# Side-chain replacements in a nanobody against a Halorussus DUF7344 protein

The binder covered a mainly helical surface of a DUF7344 domain-containing protein from Halorussus, formed by stretches near the two ends of the target sequence. Leucines and a phenylalanine lay there among charged residues. All structures and binding effects described here were predicted by computation, and none was measured.

Target sequence: MSNGSDRTERELRALASRERRAVLEHFVATETAVADIEVLCCKVASARADGGGESPSTDPARVELHHVHLPTLADCDLVEYDSRSGTVRYKADEAVEELLAALATFEAER

Starting nanobody: QVQLVETGGGLVQPGGSLRLSCTASGFTGEIGLFTWYRQAPGKQRELVAVIITGLDLINYTDSVRGRFTISRDNTKNMVYLQMNSLKPEDTAVYYCNVNLTSSWGQGTQVTVSS

Predicted starting complex, target first:
Amino acid sequence: MSNGSDRTERELRALASRERRAVLEHFVATETAVADIEVLCCKVASARADGGGESPSTDPARVELHHVHLPTLADCDLVEYDSRSGTVRYKADEAVEELLAALATFEAER
Amino acid sequence: QVQLVETGGGLVQPGGSLRLSCTASGFTGEIGLFTWYRQAPGKQRELVAVIITGLDLINYTDSVRGRFTISRDNTKNMVYLQMNSLKPEDTAVYYCNVNLTSSWGQGTQVTVSS
């Protein structure tokens, strides 16, 4: 029987992506609730490039952000996109931030 | 309500191996975040390994990478920690957790000494 686990499963799927973690980490690290979508595109582009010496490309990152990442995060009620202003609002969630921190611990060394 | 039971601890010599088991009674999800922590006397609990079951996302803290292996049972409610090449600094009570629940098991003691 699936009781509260559907929400937890959606949250874990959302956090399984390095790109989506980078978006959420931006909000947590800057302690801001709103970001221009272009800032988030840069975060996705950097996460896709794994921070390496190759220049991040924003064209594929923009496509993924609009069609994959924002819808996935919105399904978990973690963000809201305002297309009129081109901004994304983060809806802080303590449980998700605990999950994010647990996953980030192992990646800080890379 | 999920209850966590850790088993498999014991006393071993340096270089030895142990396999810990974590049973998450009451957990029924297809995807879960399982973590192993350890706590030595007088120290804070530290994360050791993590697996997101169903998505095959696995990671380890650097001090155990290459020596410890986290895995799961096909039944989805058991997780293992295979510990090889054990060192005295691995001595601790080991705890597992699922989905960062506030409920903890009693843990299982691992003691590595010559």
């Amino acid at each position: 029987m699936s009781n509260g686990s559907d929400r937890t499963e959606r949250e874990l799927r959302a956090l399984a992506s390095r790109e989506r973690r980078a978006v959420l980490e931006h909000f947590v690290a800057t302690e801001t609730a709103v970001a221009d979508i272009e800032v988030l595109c840069c975060k996705v582009a950097s996460a896709r490039a794994d921070g390496g010496g190759e220049s991040p490309s924003t064209d594929p990152a923009r496509v993924e952000l609009h069609h994959v990442h924002l819808p996935t995060l919105a399904d978990c009620d973690l963000v809201e996109y305002d297309s009129r202003s081109g901004t994304v609002r983060y809806k802080a969630d303590e449980a998700v931030e605990e999950l994010l921190a647990a996953l980030a611990t192992f990646e800080a060394e890379r | 309500q999920v209850q966590l039971v850790e088993t498999g601890g014991g006393l071993v010599q340096p270089g030895g191996s142990l396999r810990l088991s974590c049973t998450a009674s009451g957990f029924t999800g297809e995807i879960g975040l399982f973590t192993w922590y350890r706590q030595a006397p007088g120290k804070q609990r530290e994360l050791v390994a993590v697996i997101i079951t169903g998505l095959d996302l696995i990671n380890y803290t650097d001090s155990v990478r290459g020596r410890f292996t986290i895995s799961r049972d096909n039944t989805k409610n058991m997780v293992y920690l295979q510990m090889n090449s054990l060192k005295p600094e691995d001595t601790a009570v080991y705890y597992c957790n699922v989905n960062l629940t506030s409920s903890w098991g009693q843990g299982t003691q691992v003691t590595v000494s010559s």

Residues were numbered sequentially along each chain, not by an antibody scheme. Every replacement was made in the binder, and each mutant was compared with its parent, the best design up to that point.

## 1. Positions 57 and 100

The first mutant had isoleucine in place of Leu57 (CDR2), which grazed the target's Leu103, and asparagine in place of Leu100 (CDR3), which lay against the target's Glu98 and Leu99. It scored below the parent and had no reliable pose. A polar amide may have suited Leu99 poorly, although neither replacement was tested alone.

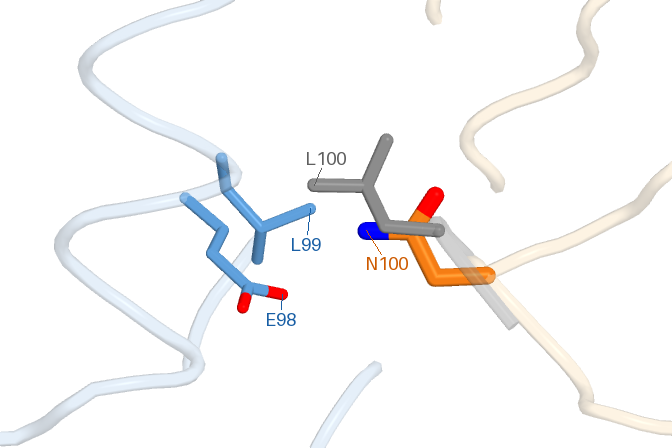
Asparagine in place of Leu100 near target Glu98 and Leu99, with the old side chain gray, the new one orange and the target's residues blue. These views use one predicted model apiece and draw its polar contacts as dashes; only those that persist from model to model count as bonds in the text.

## 2. Positions 31 and 59

Tryptophan in place of Ile31 (CDR1) was paired with methionine in place of Asn59 (CDR2). Ile31 had contacted the target's Glu9, Leu12 and Arg13 and hydrogen-bonded to Glu9 through its backbone; Asn59 had rested on the target's Phe106. The pair was predicted to be harmful. The mutant could not be placed with confidence, perhaps because the indole was too bulky.

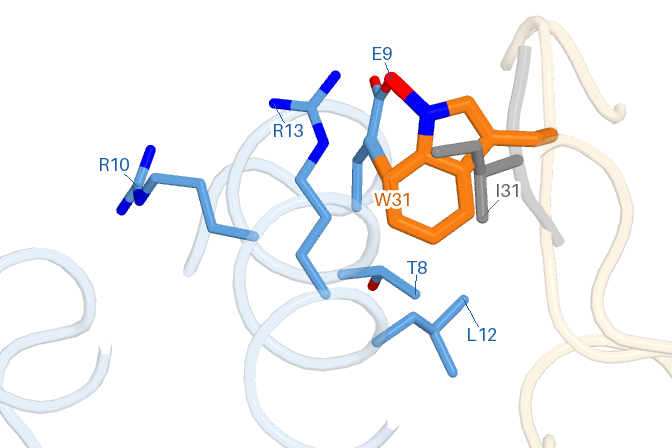
Tryptophan in place of Ile31, with target Glu9, Leu12 and Arg13.

## 3. Positions 55 and 57

This mutant carried tyrosine in place of Leu55 (CDR2), which leaned on the target's Arg13, and isoleucine in place of Leu57, at the edge of the target's Leu103. It scored below the parent, with an uncertain pose. Ile57 was shared with the first mutant, making it a possible but unproven cause.

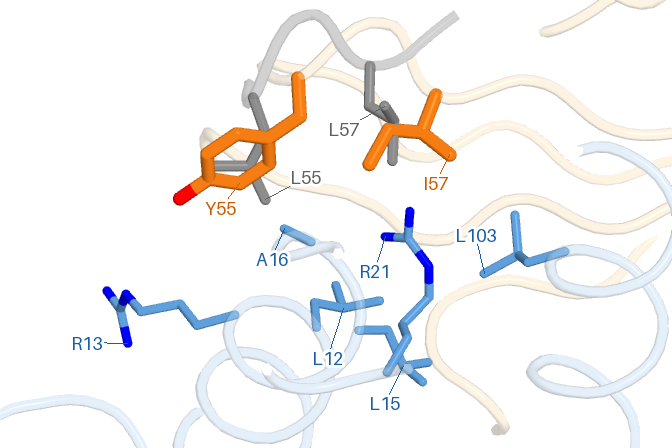
Tyrosine in place of Leu55 and isoleucine in place of Leu57, with target Arg13, Ala16 and Leu103.

## 4. Positions 50 and 52

In CDR2, serine was put in place of Val50, which touched the target's Phe106, and lysine in place of Ile52, which spanned the target's Leu12 and Leu103. The mutant scored far below the parent. No dependable complex emerged, and burying a charge between leucines was a likely cost.

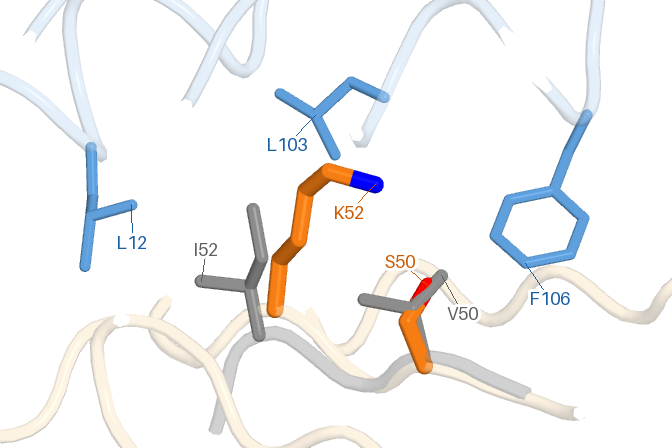
Serine in place of Val50 and lysine in place of Ile52, overlaid on the parent's pose with target Leu12, Leu103 and Phe106.

## 5. Positions 30 and 32

CDR1 received arginine in place of Glu30, whose backbone bonded to the target's Glu9, and phenylalanine in place of Gly32, which brushed the target's Leu12. Together they were predicted to be harmful, and the pose became unreliable. Arginine might have complemented Glu9, but a ring replacing glycine could have crowded or reshaped the loop.

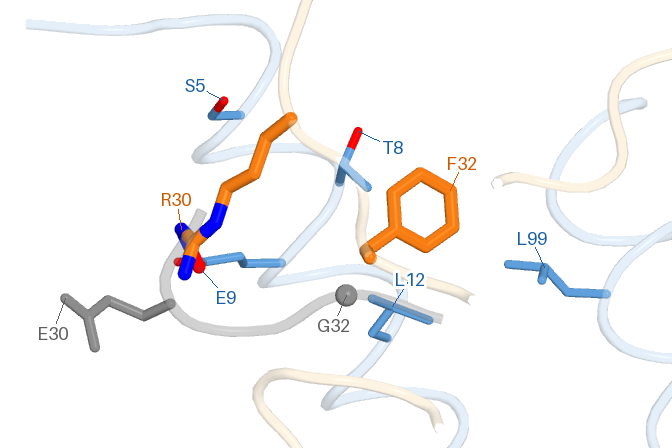
Arginine in place of Glu30 and phenylalanine in place of Gly32, with target Thr8, Glu9 and Leu12.

## 6. Positions 31 and 52

Phenylalanine was introduced in place of both Ile31 and Ile52, which shared the target's Leu12 and also reached its Glu9 and Arg13 (Ile31) and Leu103 (Ile52). The result scored below the parent and lacked a convincing pose. The rings were hydrophobic but possibly too large to fit around Leu12.

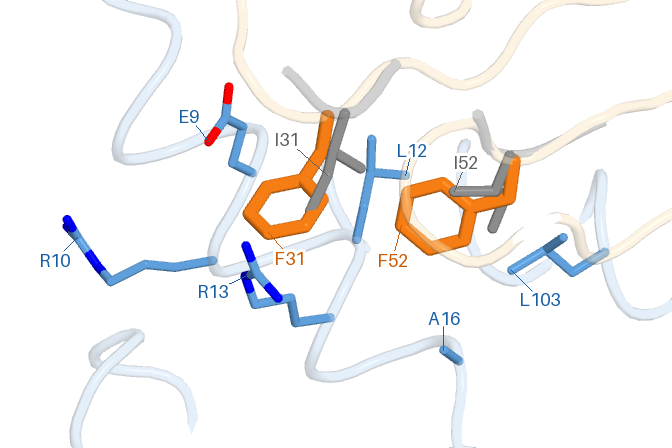
Phenylalanine in place of Ile31 and Ile52, overlaid on the parent's pose with target Leu12, Arg13 and Leu103.

## 7. Positions 57 and 99

Phenylalanine in place of Leu57, which only skimmed the target's Leu103, accompanied valine in place of Asn99 (CDR3), which touched the target's Thr8. The pair was predicted to be harmless, scoring about level with the parent, which was retained. Phe57 packed against Leu103, and Val99 met the target's Leu99 instead of Thr8. Binder Leu55 and Leu100 also reached the target's Leu12 and Ala95, respectively. Why the added packing brought no gain was unclear.

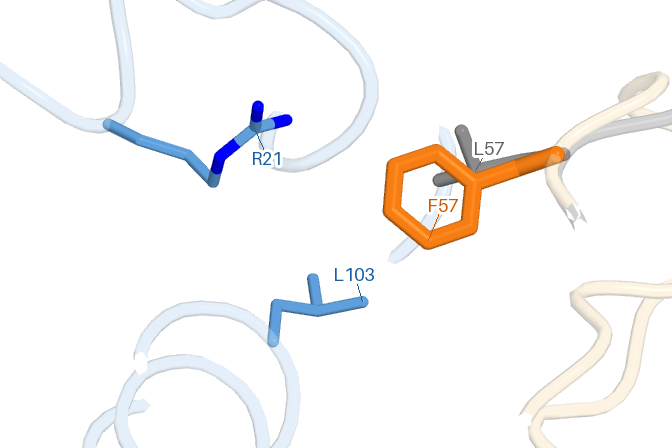
Phenylalanine in place of Leu57, with target Arg21 and Leu103.

## 8. Positions 33 and 52

This mutant had asparagine in place of Leu33 (CDR1) and leucine in place of Ile52. Both original residues lay on the target's Leu12, and Ile52 also on its Leu103. It scored far below the parent, without a trustworthy pose. An amide beside Leu12 probably disrupted hydrophobic packing, though the altered branching at 52 may have contributed.

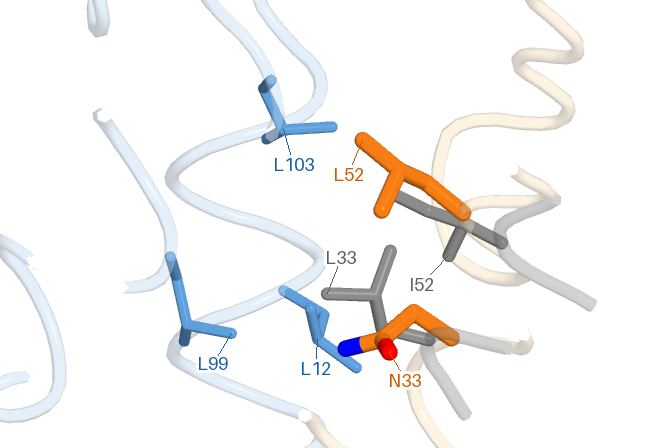
Asparagine in place of Leu33 and leucine in place of Ile52, overlaid on the parent's pose with target Leu12, Leu99 and Leu103.

## 9. Positions 28 and 59

Tyrosine in place of Thr28 (CDR1), which had no consistent target contact, was combined with valine in place of Asn59, a neighbor of the target's Phe106. The combination was predicted to be harmful. Its pose was uncertain, so the contacts offered no explanation.

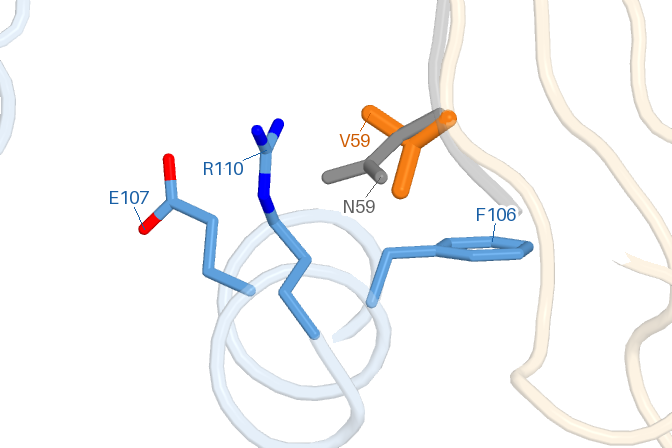
Valine in place of Asn59, with target Phe106, Glu107 and Arg110.

## 10. Positions 50 and 100

The replacements were tyrosine in place of Val50, which touched the target's Phe106, and isoleucine in place of Leu100, which touched its Glu98 and Leu99. The mutant scored above the parent and succeeded it. Tyr50 covered the target's Leu103 as well as Phe106, while Ile100 kept the earlier contacts and added its Ala102. Binder Leu57 reached the target's Ala16, and framework Thr61 and Asp62 engaged its Glu109. Fuller coverage of the hydrophobic helix face plausibly explained the gain.

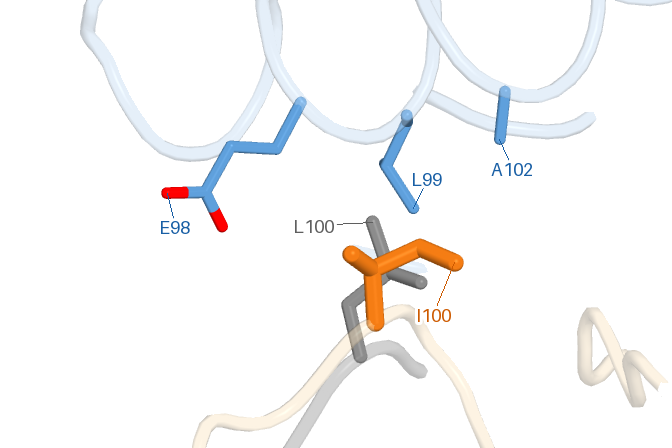
Isoleucine in place of Leu100, with target Glu98, Leu99 and Ala102.

## 11. Positions 31 and 50

Leucine was put in place of Ile31, which sat against the target's Glu9, Leu12 and Arg13, and valine in place of Tyr50, which covered its Leu103 and Phe106. This mutant scored far below the parent and had no credible pose. Since the starting design had accommodated Val50, the different branching of Leu31 was a suspect, alongside the loss of the ring.

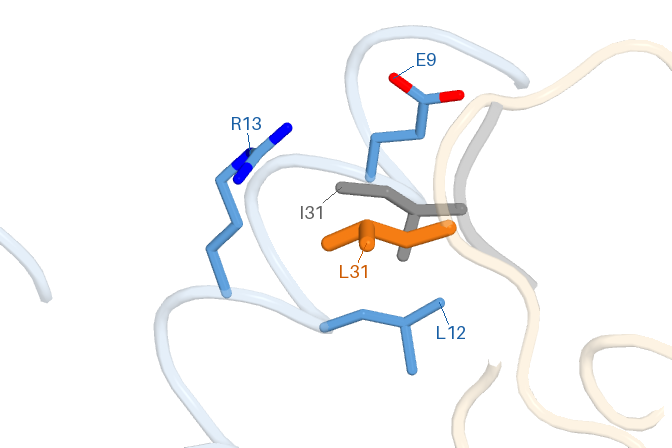
Leucine in place of Ile31, with target Glu9, Leu12 and Arg13.

## 12. Positions 50 and 59

Asparagine in place of Tyr50 came with glutamine in place of Asn59. Both old residues touched the target's Phe106, and Tyr50 also its Leu103. The pair was predicted to be helpful and was carried forward. Both amides stayed on Phe106 and hydrogen-bonded to the target's backbone, Asn50 at Ala102 and Gln59 at Leu103. Binder Ile52 regained Leu103, while Leu57 left the target's Ala16. The new bonds may have outweighed the lost aromatic packing.

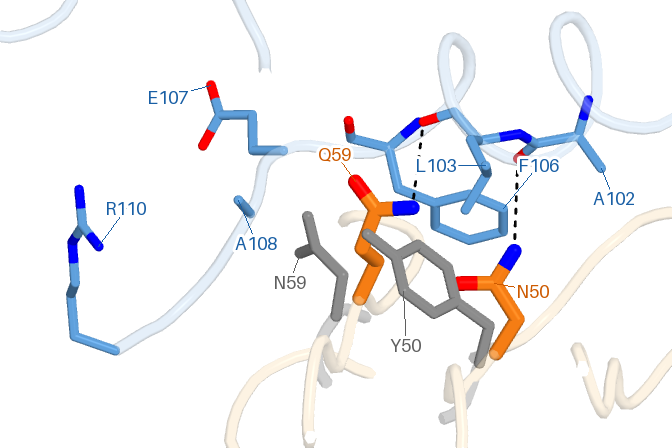
Asparagine in place of Tyr50 and glutamine in place of Asn59, with target Ala102, Leu103 and Phe106.

## 13. Positions 30 and 50

This mutant had aspartate in place of Glu30, backbone-bonded to the target's Glu9, and tyrosine in place of Asn50, which bonded to its Ala102 and touched its Phe106. It scored far below the parent. Asp30 kept the backbone bond but brought its negative charge close to Glu9. Tyr50 packed on the target's Leu103 and Phe106, and binder Leu57 returned to Ala16, but the Ala102 bond disappeared, as did Gln59's bond and Ile52's contact with Leu103. Repulsion and lost hydrogen bonds were both plausible causes.

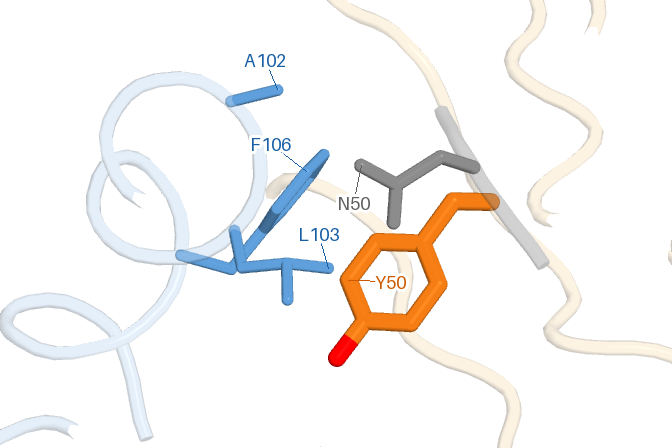
Tyrosine in place of Asn50, with target Ala102, Leu103 and Phe106.

## 14. Positions 32 and 59

Lysine was placed at two sites: in place of Gly32, on the fringe of the target's Leu12, and in place of Gln59, which bonded to its Leu103 backbone and touched its Phe106. The change was predicted to be strongly harmful, and no reliable pose remained. Either charge may have been unwelcome near these hydrophobic residues, and position 32 may have lacked room.

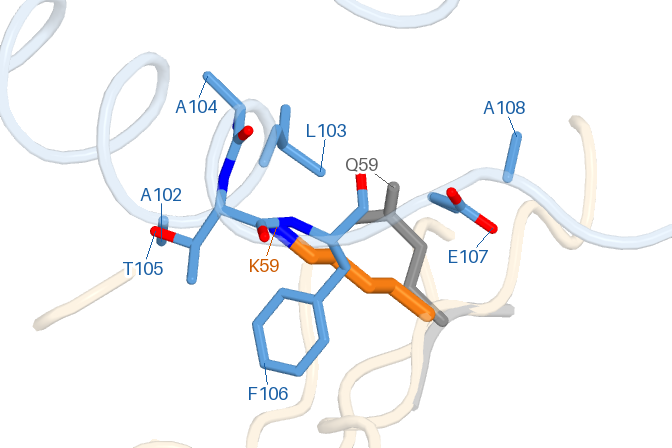
Lysine in place of Gln59, overlaid on the parent's pose with target Leu103, Phe106 and Glu107.

## 15. Positions 50 and 52

Tyrosine in place of Asn50 was paired with valine in place of Ile52. Asn50 had bonded to the target's Ala102 and touched its Phe106; Ile52 had spanned its Leu12 and Leu103. The mutant scored above the parent and became the new one. Tyr50 packed on Leu103 and Phe106 and took over the Leu103 backbone bond from Gln59. Val52 touched only Leu12, and binder Leu57 regained the target's Ala16. The smaller valine may have let the ring settle into bonding position, although mutant 13 also differed by carrying Asp30.

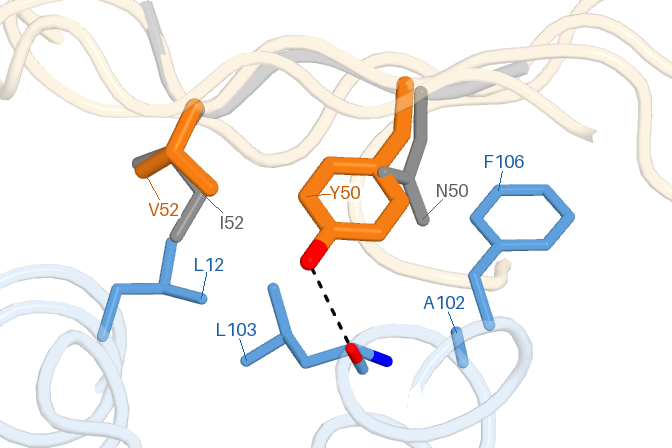
Tyrosine in place of Asn50 and valine in place of Ile52, with target Leu12, Leu103 and Phe106.

## 16. Positions 50 and 99

Isoleucine stood in place of Tyr50, which bonded to the target's Leu103 and packed on it and Phe106, and tyrosine in place of Asn99, which touched the target's Thr8. The mutant scored far below the parent, and its placement was uncertain. Isoleucine could not supply the side-chain hydrogen bond, and Tyr99 may have crowded Thr8.

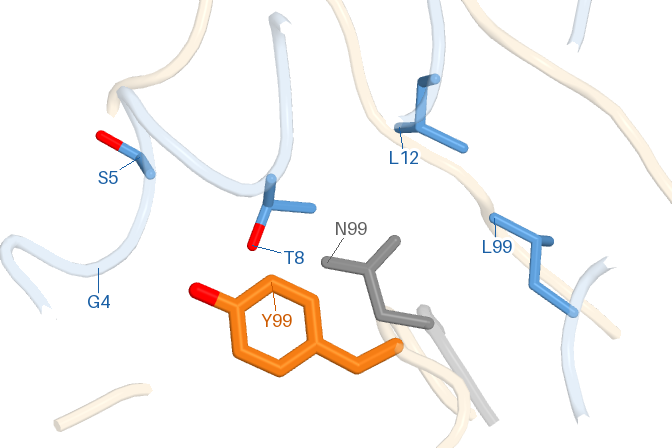
Tyrosine in place of Asn99, with target Thr8, Leu12 and Leu99.

## 17. Positions 29 and 59

Asparagine in place of Gly29 (CDR1), which grazed the target's Glu9, was joined by valine in place of Gln59, which rested on its Phe106. A strongly harmful effect was predicted, with no dependable pose. The loop may have needed glycine's flexibility, but Val59 had also featured in mutant 9.

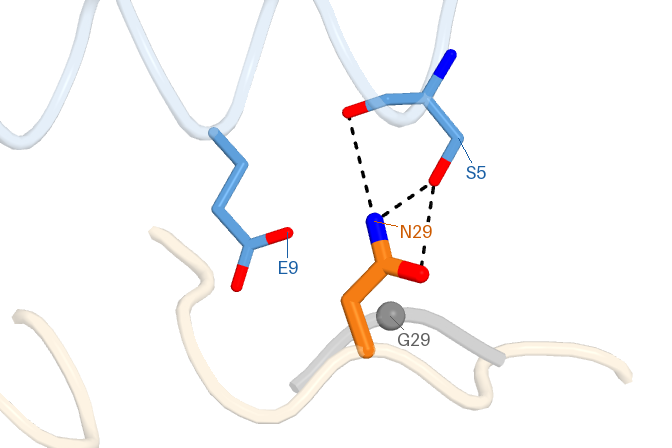
Asparagine in place of Gly29, with target Ser5 and Glu9.

## 18. Positions 31 and 59

Leucine was used in place of both Ile31, which bonded to the target's Glu9 and packed on it, Leu12 and Arg13, and Gln59, which lay on its Phe106. The mutant scored far below the parent and could not be placed confidently. This echoed mutant 11, suggesting that shape mattered at 31, though Leu59 could have shared the blame.

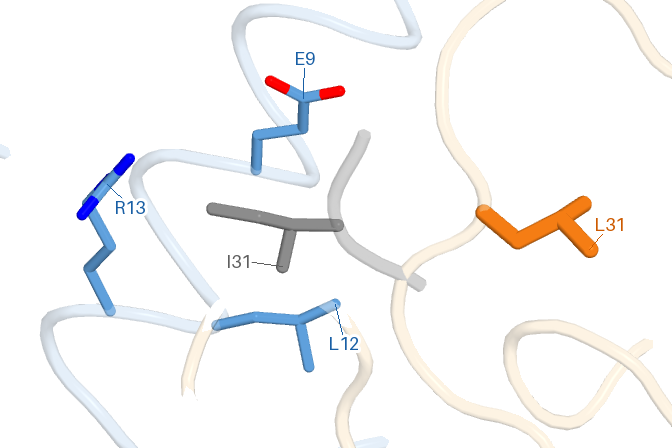
Leucine in place of Ile31, overlaid on the parent's pose with target Glu9, Leu12 and Arg13.

## The best design and the target's preferences

Mutant 15 was the best overall, scoring far above the starting nanobody with a confidently predicted interface. It had tyrosine in place of Val50, valine in place of Ile52, glutamine in place of Asn59 and isoleucine in place of Leu100.

Final sequence: QVQLVETGGGLVQPGGSLRLSCTASGFTGEIGLFTWYRQAPGKQRELVAYIVTGLDLIQYTDSVRGRFTISRDNTKNMVYLQMNSLKPEDTAVYYCNVNITSSWGQGTQVTVSS

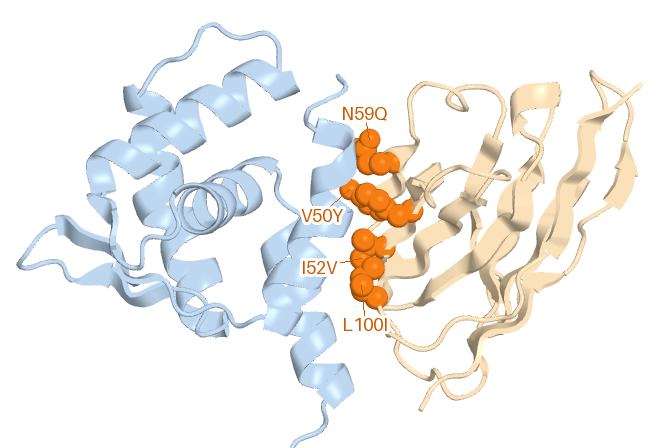
The final complex, with the target pale blue, the binder pale orange and the side chains that differ from the start as orange spheres.

Because replacements came in pairs, preferences at single positions remained inferences. The predictions favored compact aliphatic side chains around the target's Leu12, supplied by binder Ile31, Leu33 and Val52, with the CDR1 backbone bonded to the target's Glu9. Binder Leu55 and Leu57 covered the target's Arg13 and Ala16, Ile100 covered its Glu98, Leu99 and Ala102, and framework Leu47 and Thr61 flanked its Phe106.

At binder positions 50 and 59, the predictions favored side chains able to pack on the target's Phe106, with at least one hydrogen-bonding to the nearby backbone. Tyr50 and Gln59 did best, alongside the small Val52. The combinations to avoid were those that replaced Ile31 or the CDR1 glycines, put polar or charged groups at 33, 52 or 100, placed a nonpolar residue or lysine at 59, or brought Asp30 close to the target's Glu9.